The target, a bacterial nucleotidyltransferase: MQNLQDLLKLLLQSDLDFVLIGGFAAVLHGCNQTTRDIDICVLHSAEQIETLQHLLSPIHPYYRGTDPKESFLVPKDFSQKQDFHLVTDLGVLDVISKVKGVGDFYAVLKNSKEITLYGHSCRIISIEDLIKSKKALGRHRDLATVAELEAILEKDKN

The starting binder, a 64-residue miniprotein: QERVRIDIEITENPDGTATVEVEVSTDSRTATREETVPADNLTNQLAFDLYRQLLEEYGFPVLR

Structure prediction before any mutation:
């Protein structure tokens, strides 16, 4: 939990423009699950990805499934559609260009909600878009999360 | 409509314990809950369970 907190604070204190998505966003919406991963949606412009590279450099990022000595560097020819699945000293960070079932950064941002998290403004994927994303992914655990989110949303109608 | 502030804070104490403090605030309400456990017993599930219990007990609106 300390690493997840520290990774979030690092992101929130930075110039990176992102929307919080995935499992931790589900926790913030009230789902009964755990995660050690942070998932964010970022506009995959050269500027934003270079900001990400500089931000993460002190916590030794590397691509998930590769040699930890092979540091994360923005490829010269990276595709703006490319996701980055990173391991850092503060945990796993998934940097997503397009959220399945929802769209790119602007589509996710459009319906996103703003809260204060650790004293900083934070954009979080809407519960409706999170449901769409989890349905589109369709794994057993994603559908269990959908059931919880739908129950939460139904309770709020009253 | 309402502004929402959320904190799920972990502090390691000098005595080898860790304290989880959860706070949720809106314009009209603030609620907190905390638990101290041996640092080796701290899990993400424990912290998230405290947060979810706080939401359920006080009826805070889920983010919209």
């Amino acid at each position: 939990m300390q690493n997840l907190q520290d990774l979030l604070k690092l992101l929130l204190q930075s110039d990176l423009d992102f929307v919080l998505i995935g499992g931790f966003a589900a926790v913030l919406h009230g789902c009964n699950q755990t995660t050690r991963d942070i998932d964010i949606c970022v506009l995959h412009s050269a500027e934003q990805i270079e900001t990400l590279q500089h931000l993460l450099s002190p916590i030794h990022p590397y691509y998930r499934g590769t040699d930890p000595k092979e540091s994360f560097l923005v490829p010269k020819d990276f595709s703006q559609k490319q996701d980055f699945h990173l391991v850092t000293d503060l945990g796993v960070l998934d940097v997503i260009s397009k959220v399945k079932g929802v769209g790119d950064f602007y589509a996710v941002l459009k319906n996103s909600k703003e809260i204060t998290l650790y004293g900083h403004s934070c954009r979080i994927i809407s519960i409706e878009d999170l449901i769409k994303s989890k349905k589109a992914l369709g794994r057993h655990r994603d559908l269990a999360t959908v059931a919880e989110l739908e129950a939460i949303l139904e309770k709020d109608k009253n | 409509q309402e502004r929402v502030r959320i904190d799920i804070e972990i502090t390691e104490n000098p005595d080898g314990t860790a304290t989880v403090e959860v706070e949720v605030s809106t314009d009209s309400r603030t609620a907190t809950r905390e638990e101290t456990v041996p640092a080796d017993n701290l899990t993400n599930q424990l912290a998230f369970d405290l947060y979810r219990q706080l939401l359920e007990e006080y009826g805070f609106p889920v983010l919209r």

The binder's first strand pairs with the target's backbone around T116 and extends toward the target's M1, Q5 and K9. The binder's helix lies across a patch formed by the target's M1, F24, V27 and L28 and the loop from G30 to R36. Its tail reaches the target's K113, I152 and D156.

Every structure and outcome here is a computed prediction, with no binding measurements behind it. Each variant is compared with the parent sequence, meaning the best design up to that point.

## Positions 4 and 48

Is the interaction likely to be reinforced by V4R and F48L? No, it is predicted to be undermined. In the binder's helix, F48 touches the target's M1, F24, V27, T34 and T35, whereas leucine reaches only V27, probably leaving this largely nonpolar patch underfilled. On the strand, R4 keeps valine's backbone hydrogen bond to the target's T116. Both changes are set aside.

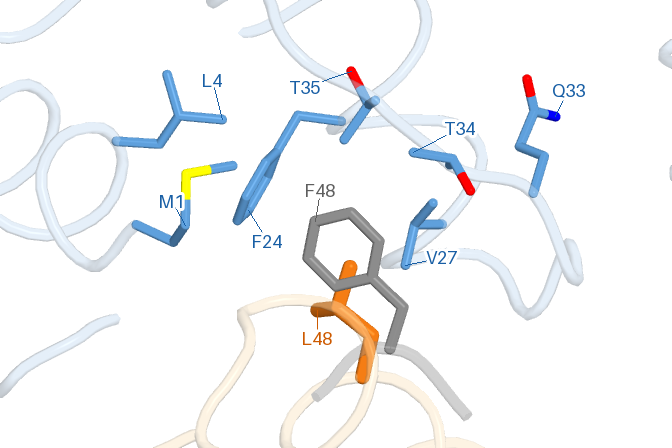
F48L beside the target's M1, F24, V27, T34 and T35, with the old side chain gray, the new one orange and target residues blue. Here and below, any dashes link polar atoms that lie close in one sampled model; the discussion ignores those that don't recur across predictions.

## Positions 5, 6 and 51

Do R5H, I6A and Y51I favour or disfavour binding? They are predicted to disfavour it strongly, and the variant cannot be placed reliably on the target. In the parent sequence, R5 rests on the target's T116, I6 on its L28, I115 and L117, and Y51 on its V27 and L28. Shrinking two side chains that meet at the target's L28 may strip away too much hydrophobic cover. The parent sequence stays.

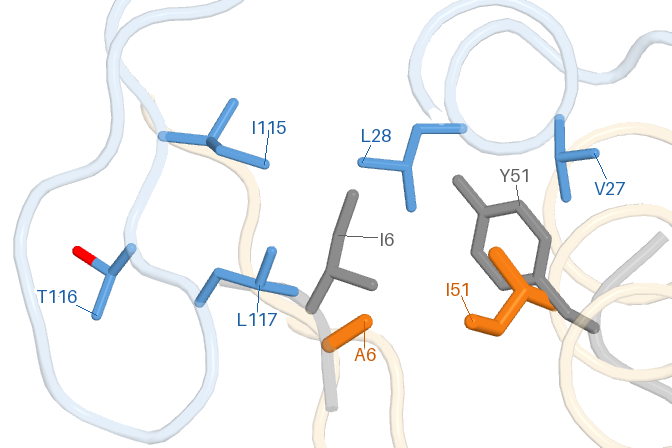
I6A and Y51I near the target's V27, L28, I115 and L117.

## Positions 4 and 44

Do V4R and N44E render the binder less effective? No, it is predicted to be more effective, and this variant becomes the parent sequence. Helix residue N44 hydrogen-bonds to the backbone of the target's M1 and T35, while E44 only grazes that area, although its negative charge could suit the target's nearby R36. R4 keeps the backbone pairing, and the binder's R3 gains a salt bridge to the target's E114. Neither change can take sole credit, but V4R's presence here suggests that F48L was the liability earlier.

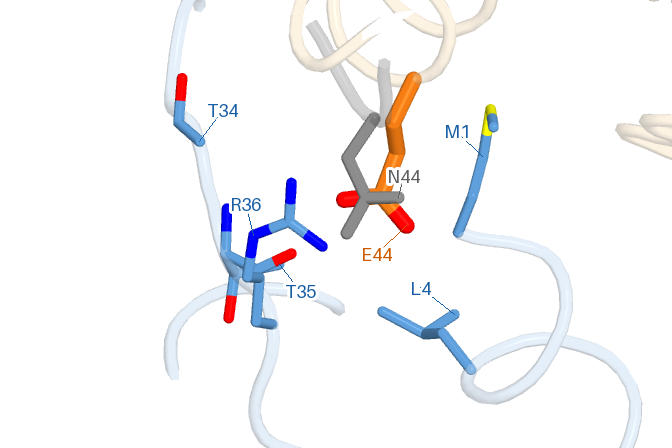
N44E near the target's M1, L4, T35 and R36.

## Positions 25, 41 and 64

Suppose S25A, N41L and R64Q are swapped in: is that an upgrade? No, the prediction is more of a wash, and the parent sequence stays. Position 25, on the binder's second strand, has no steady target contact either way. Loop residue 41 loses a faint contact with the target's R36, and both arginine and glutamine at the binder's tip merely brush the target's K113 and D156. Such marginal contacts seem to matter little.

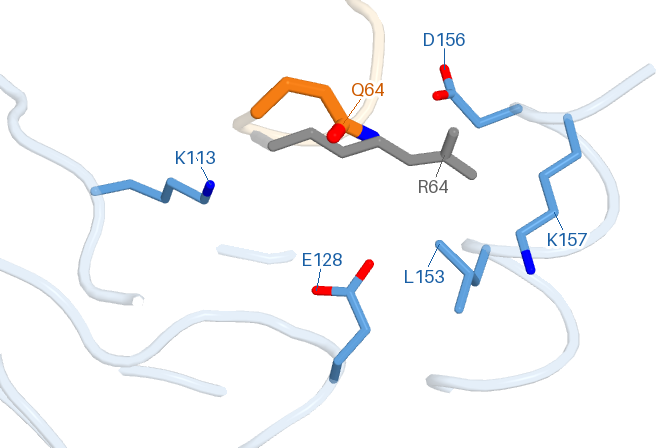
R64Q near the target's K113, E128 and D156.

## Positions 6, 44 and 48

Do I6T, E44A and F48Y leave binding unchanged? No, predicted binding falls sharply, with no dependable bound structure. In the parent sequence, I6 sits against the target's L28 and L117, F48 against its F24 and V27, and E44 makes only light contact. Threonine and tyrosine each bring a hydroxyl to a greasy surface, where burial without a hydrogen-bond partner could be costly. None of these changes is kept.

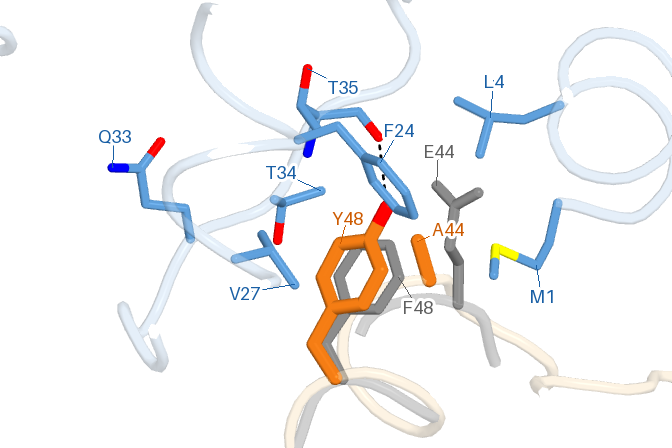
F48Y and E44A by the target's M1, F24, V27 and T35.

## Positions 62, 63 and 64

Is the interaction likely to be reinforced by V62A, L63I and R64Q? Yes, the prediction is stronger binding, and all three tail changes enter the parent sequence. A62 gives up valine's packing against the target's I127, I152 and D156 but keeps the backbone hydrogen bond to D156. I63 retains leucine's contacts with the target's H29 and I115 and adds K113. Q64, seen earlier in a neutral variant, remains peripheral. The tail may sit more comfortably, but the contacts do not clearly explain the gain.

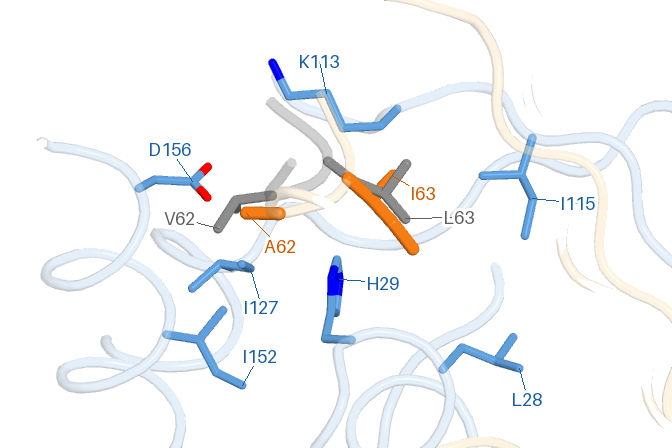
L63I and V62A near the target's H29, K113, I115, I152 and D156.

## Positions 7 and 52

Do D7Q and R52Q favour or disfavour binding? The prediction is that they disfavour it. Q7 engages the target's Y118 and G119, which aspartate only skims. In the helix, however, R52 lies along the target's G30 and N32, while the shorter glutamine offers just a hydrogen bond to G30's backbone. The binder's I8 also loses its backbone bond to the target's Y118, and E9 its salt bridge to the target's K9. These losses may outweigh the gains, and the variant is dropped.

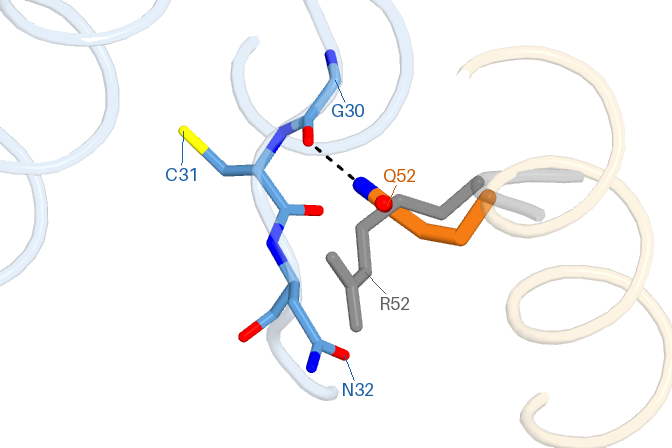
R52Q beside the target's G30, C31 and N32.

## Positions 4, 6 and 9

Do R4Y, I6L and E9G render the binder less effective? Yes, it is expected to bind less well, so the parent sequence stands. Y4 adds packing on the target's I115, but L6, branched differently from isoleucine, keeps the target's L117 and misses L28. G9 forfeits glutamate's salt bridge to the target's K9 and its contact with Y118. Glycine's flexibility may also loosen the strand.

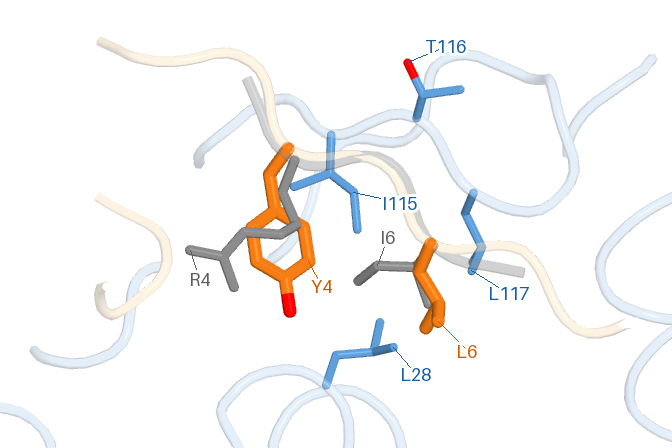
I6L and R4Y near the target's L28, I115, T116 and L117.

## Positions 9, 51 and 52

Would swapping in E9N, Y51T and R52L be an upgrade? No, it is a large predicted downgrade, with no trustworthy placement on the target. The changes remove the charge that pairs with the target's K9, the ring that covers and hydrogen-bonds to its L28, and the long polar side chain along its G30 and N32. Any of these could matter, and the variant is discarded.

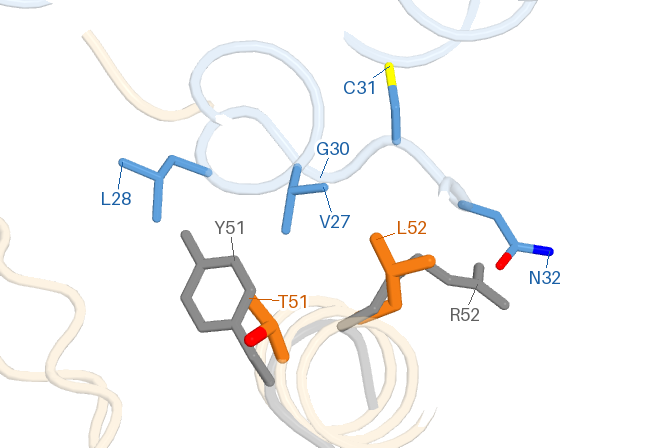
R52L and Y51T, laid onto the parent sequence's pose, near the target's L28, G30 and N32.

## Positions 8, 10 and 52

Do I8M, I10V and R52N leave binding unchanged? No, computed binding drops steeply, and the bound arrangement becomes uncertain. In the parent sequence, I8 and I10 make backbone hydrogen bonds, to the target's Y118 and to its Q2 and Q5 respectively. Methionine and valine could make these too, so the contacts explain little, though asparagine may be too short to replace R52 along the target's loop. The parent sequence remains.

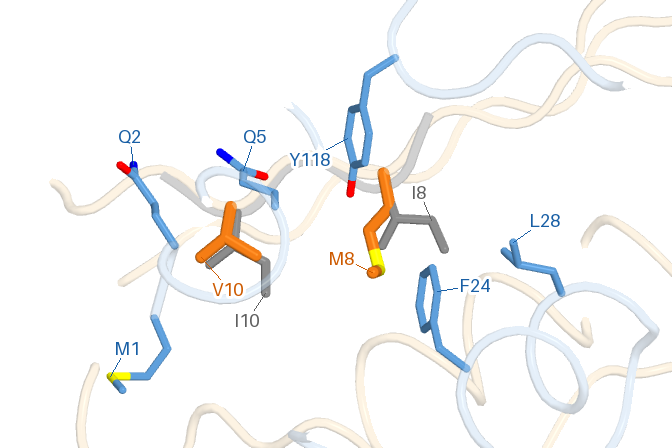
I10V and I8M, laid onto the parent sequence's pose, near the target's M1, Q2, Q5 and Y118.

## Positions 11, 41 and 52

Is the interaction likely to be reinforced by T11I, N41M and R52E? No, it is predicted to be severely undermined, and nothing carries forward. Neither I11 nor M41 holds a steady contact, whereas T11 brushes the target's Q2 and N41 makes a backbone bond to its R36. E52 reverses arginine's charge and touches the target's N32 but not G30. An acid plausibly suits that loop's backbone carbonyls poorly.

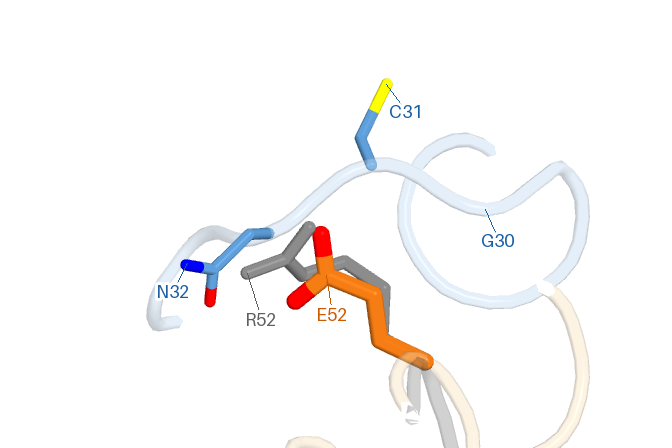
R52E next to the target's G30, C31 and N32.

## Positions 6, 52 and 61

Do I6M, R52Y and P61K favour or disfavour binding? They disfavour it in the prediction, and none is adopted. M6 touches the target's L117 and Y118 but, like leucine, misses L28. Y52 keeps contact with the target's N32 and loses G30. In the tail, K61 rests on the target's D156, which proline hardly reaches, yet this apparently cannot offset the losses.

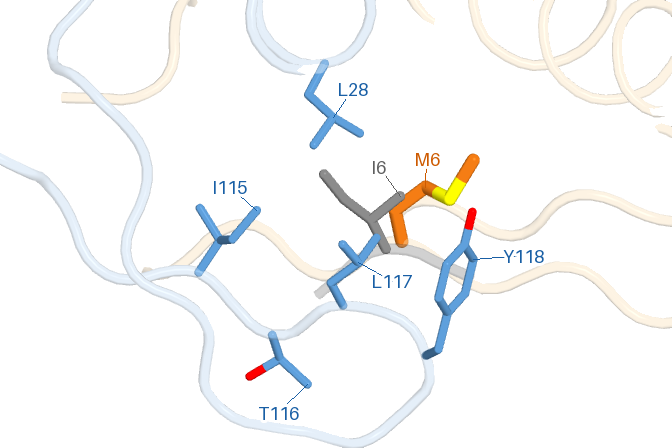
I6M among the target's L28, L117 and Y118.

## Positions 3, 5 and 62

Do R3Q, R5I and A62L render the binder less effective? Yes, predicted binding is weaker, leaving the parent sequence in place. Q3 trades arginine's salt bridge with the target's E114 for contacts with I115 and T116, while I5 rests on the target's T116 as arginine does. L62 packs against the target's I152, L153 and D156 but loses alanine's backbone bond. Extra packing seems not to compensate for lost polar links, which again include the binder's E9 with the target's K9.

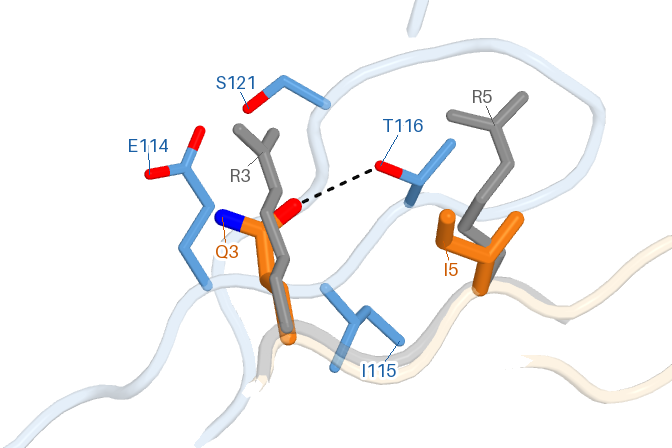
R3Q and R5I near the target's E114, I115 and T116.

## Positions 4, 10 and 21

Suppose R4W, I10P and E21R are swapped in: is that an upgrade? Yes, it is a predicted upgrade, and this variant becomes the parent sequence. W4 keeps the backbone bond to the target's T116 and adds a broad ring against I115. P10 exchanges isoleucine's backbone bonds for packing on the target's M1, Q2 and Q5. Position 21, on the second strand, has no steady contact before or after. The binder's I8 and E44 also engage the target's M1, so closer packing may explain the gain, despite the loss of R3's salt bridge to the target's E114.

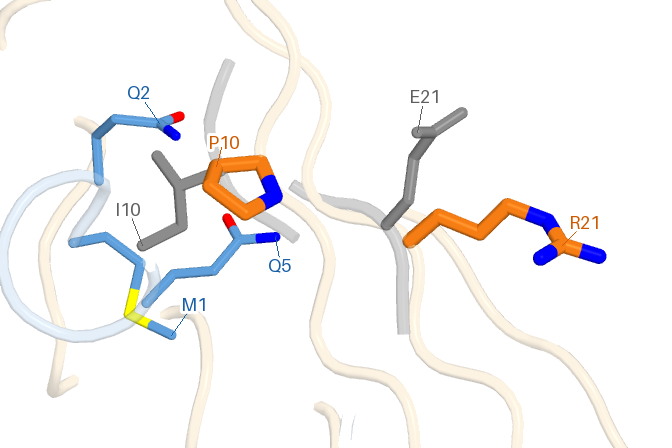
I10P and E21R, with the target's M1, Q2 and Q5.

## Positions 6, 51 and 52

Do I6L, Y51F and R52M leave binding unchanged? No, predicted binding declines drastically, and no credible complex emerges. The changes look conservative, but phenylalanine lacks the hydroxyl that likely bonds Y51 to the backbone of the target's L28. Methionine cannot reproduce R52's hydrogen bonds to the target's C31 and N32, and L6 has already missed the target's L28 once. The parent sequence is retained.

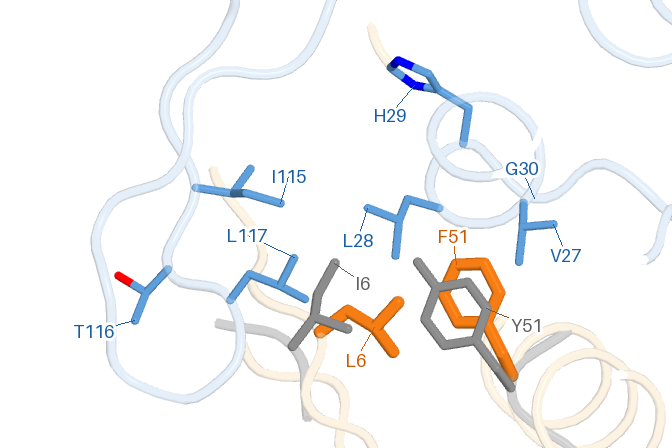
I6L and Y51F, laid onto the parent sequence's pose, near the target's V27, L28 and L117.

## Positions 44, 51 and 64

Is the interaction likely to be reinforced by E44Y, Y51I and Q64K? No, it is predicted to be greatly weakened, and the changes are rejected. Y44 packs on the target's M1, L4 and R36 but loses glutamate's salt bridge to R36 and hydrogen bond to M1. I51 only grazes the target's V27, giving up tyrosine's hold on L28. K64 is as peripheral as glutamine, so the helix changes are the likelier cause.

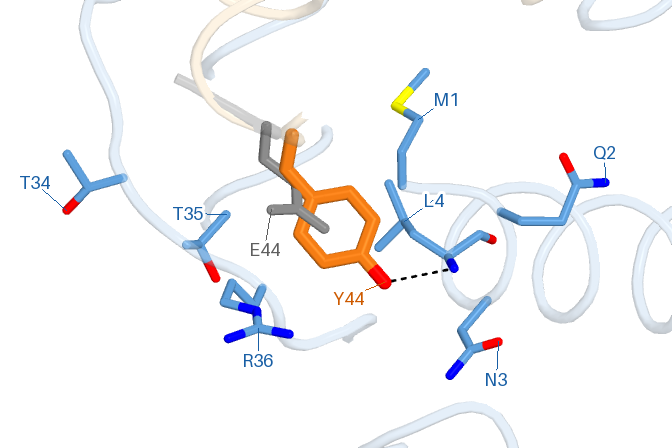
E44Y near the target's M1, L4 and R36.

## What this target wants

The best design overall is predicted to bind far better than the start, with a confidently modelled interface. It carries V4W, I10P, E21R, N44E, V62A, L63I and R64Q.

Its sequence: QERWRIDIEPTENPDGTATVRVEVSTDSRTATREETVPADNLTEQLAFDLYRQLLEEYGFPAIQ

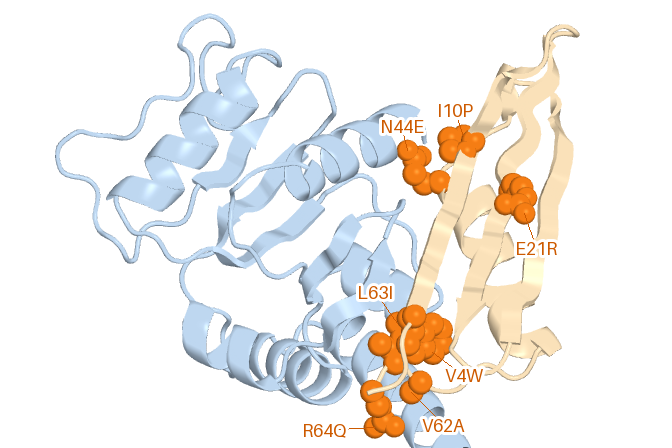
The final complex, with the target pale blue, the binder pale orange and side chains that differ from the start as orange spheres.

Because changes always come in groups, each preference is an inference. Along the binder's first strand, the predictions favour backbone pairing with the target's T116 and Y118, isoleucine at 6 to reach the target's L28 and L117, and glutamate at 9 opposite its K9. Tryptophan at 4 and proline at 10 appear to add useful packing at either end.

In the binder's helix, they favour an acid at 44 near the target's R36 and phenylalanine at 48 on the nonpolar patch. They also favour tyrosine at 51 and arginine at 52, which combine packing with hydrogen bonds to the target's backbone. In the tail, a small residue at 62 and isoleucine at 63 suit the predictions, while 64 seems tolerant.

The predictions argue against adding bulk at the expense of hydrogen bonds or salt bridges, and against replacing the binder's I6, F48, Y51 or R52. Every variant that alters one of those four fares worse, even when the substitute looks similar.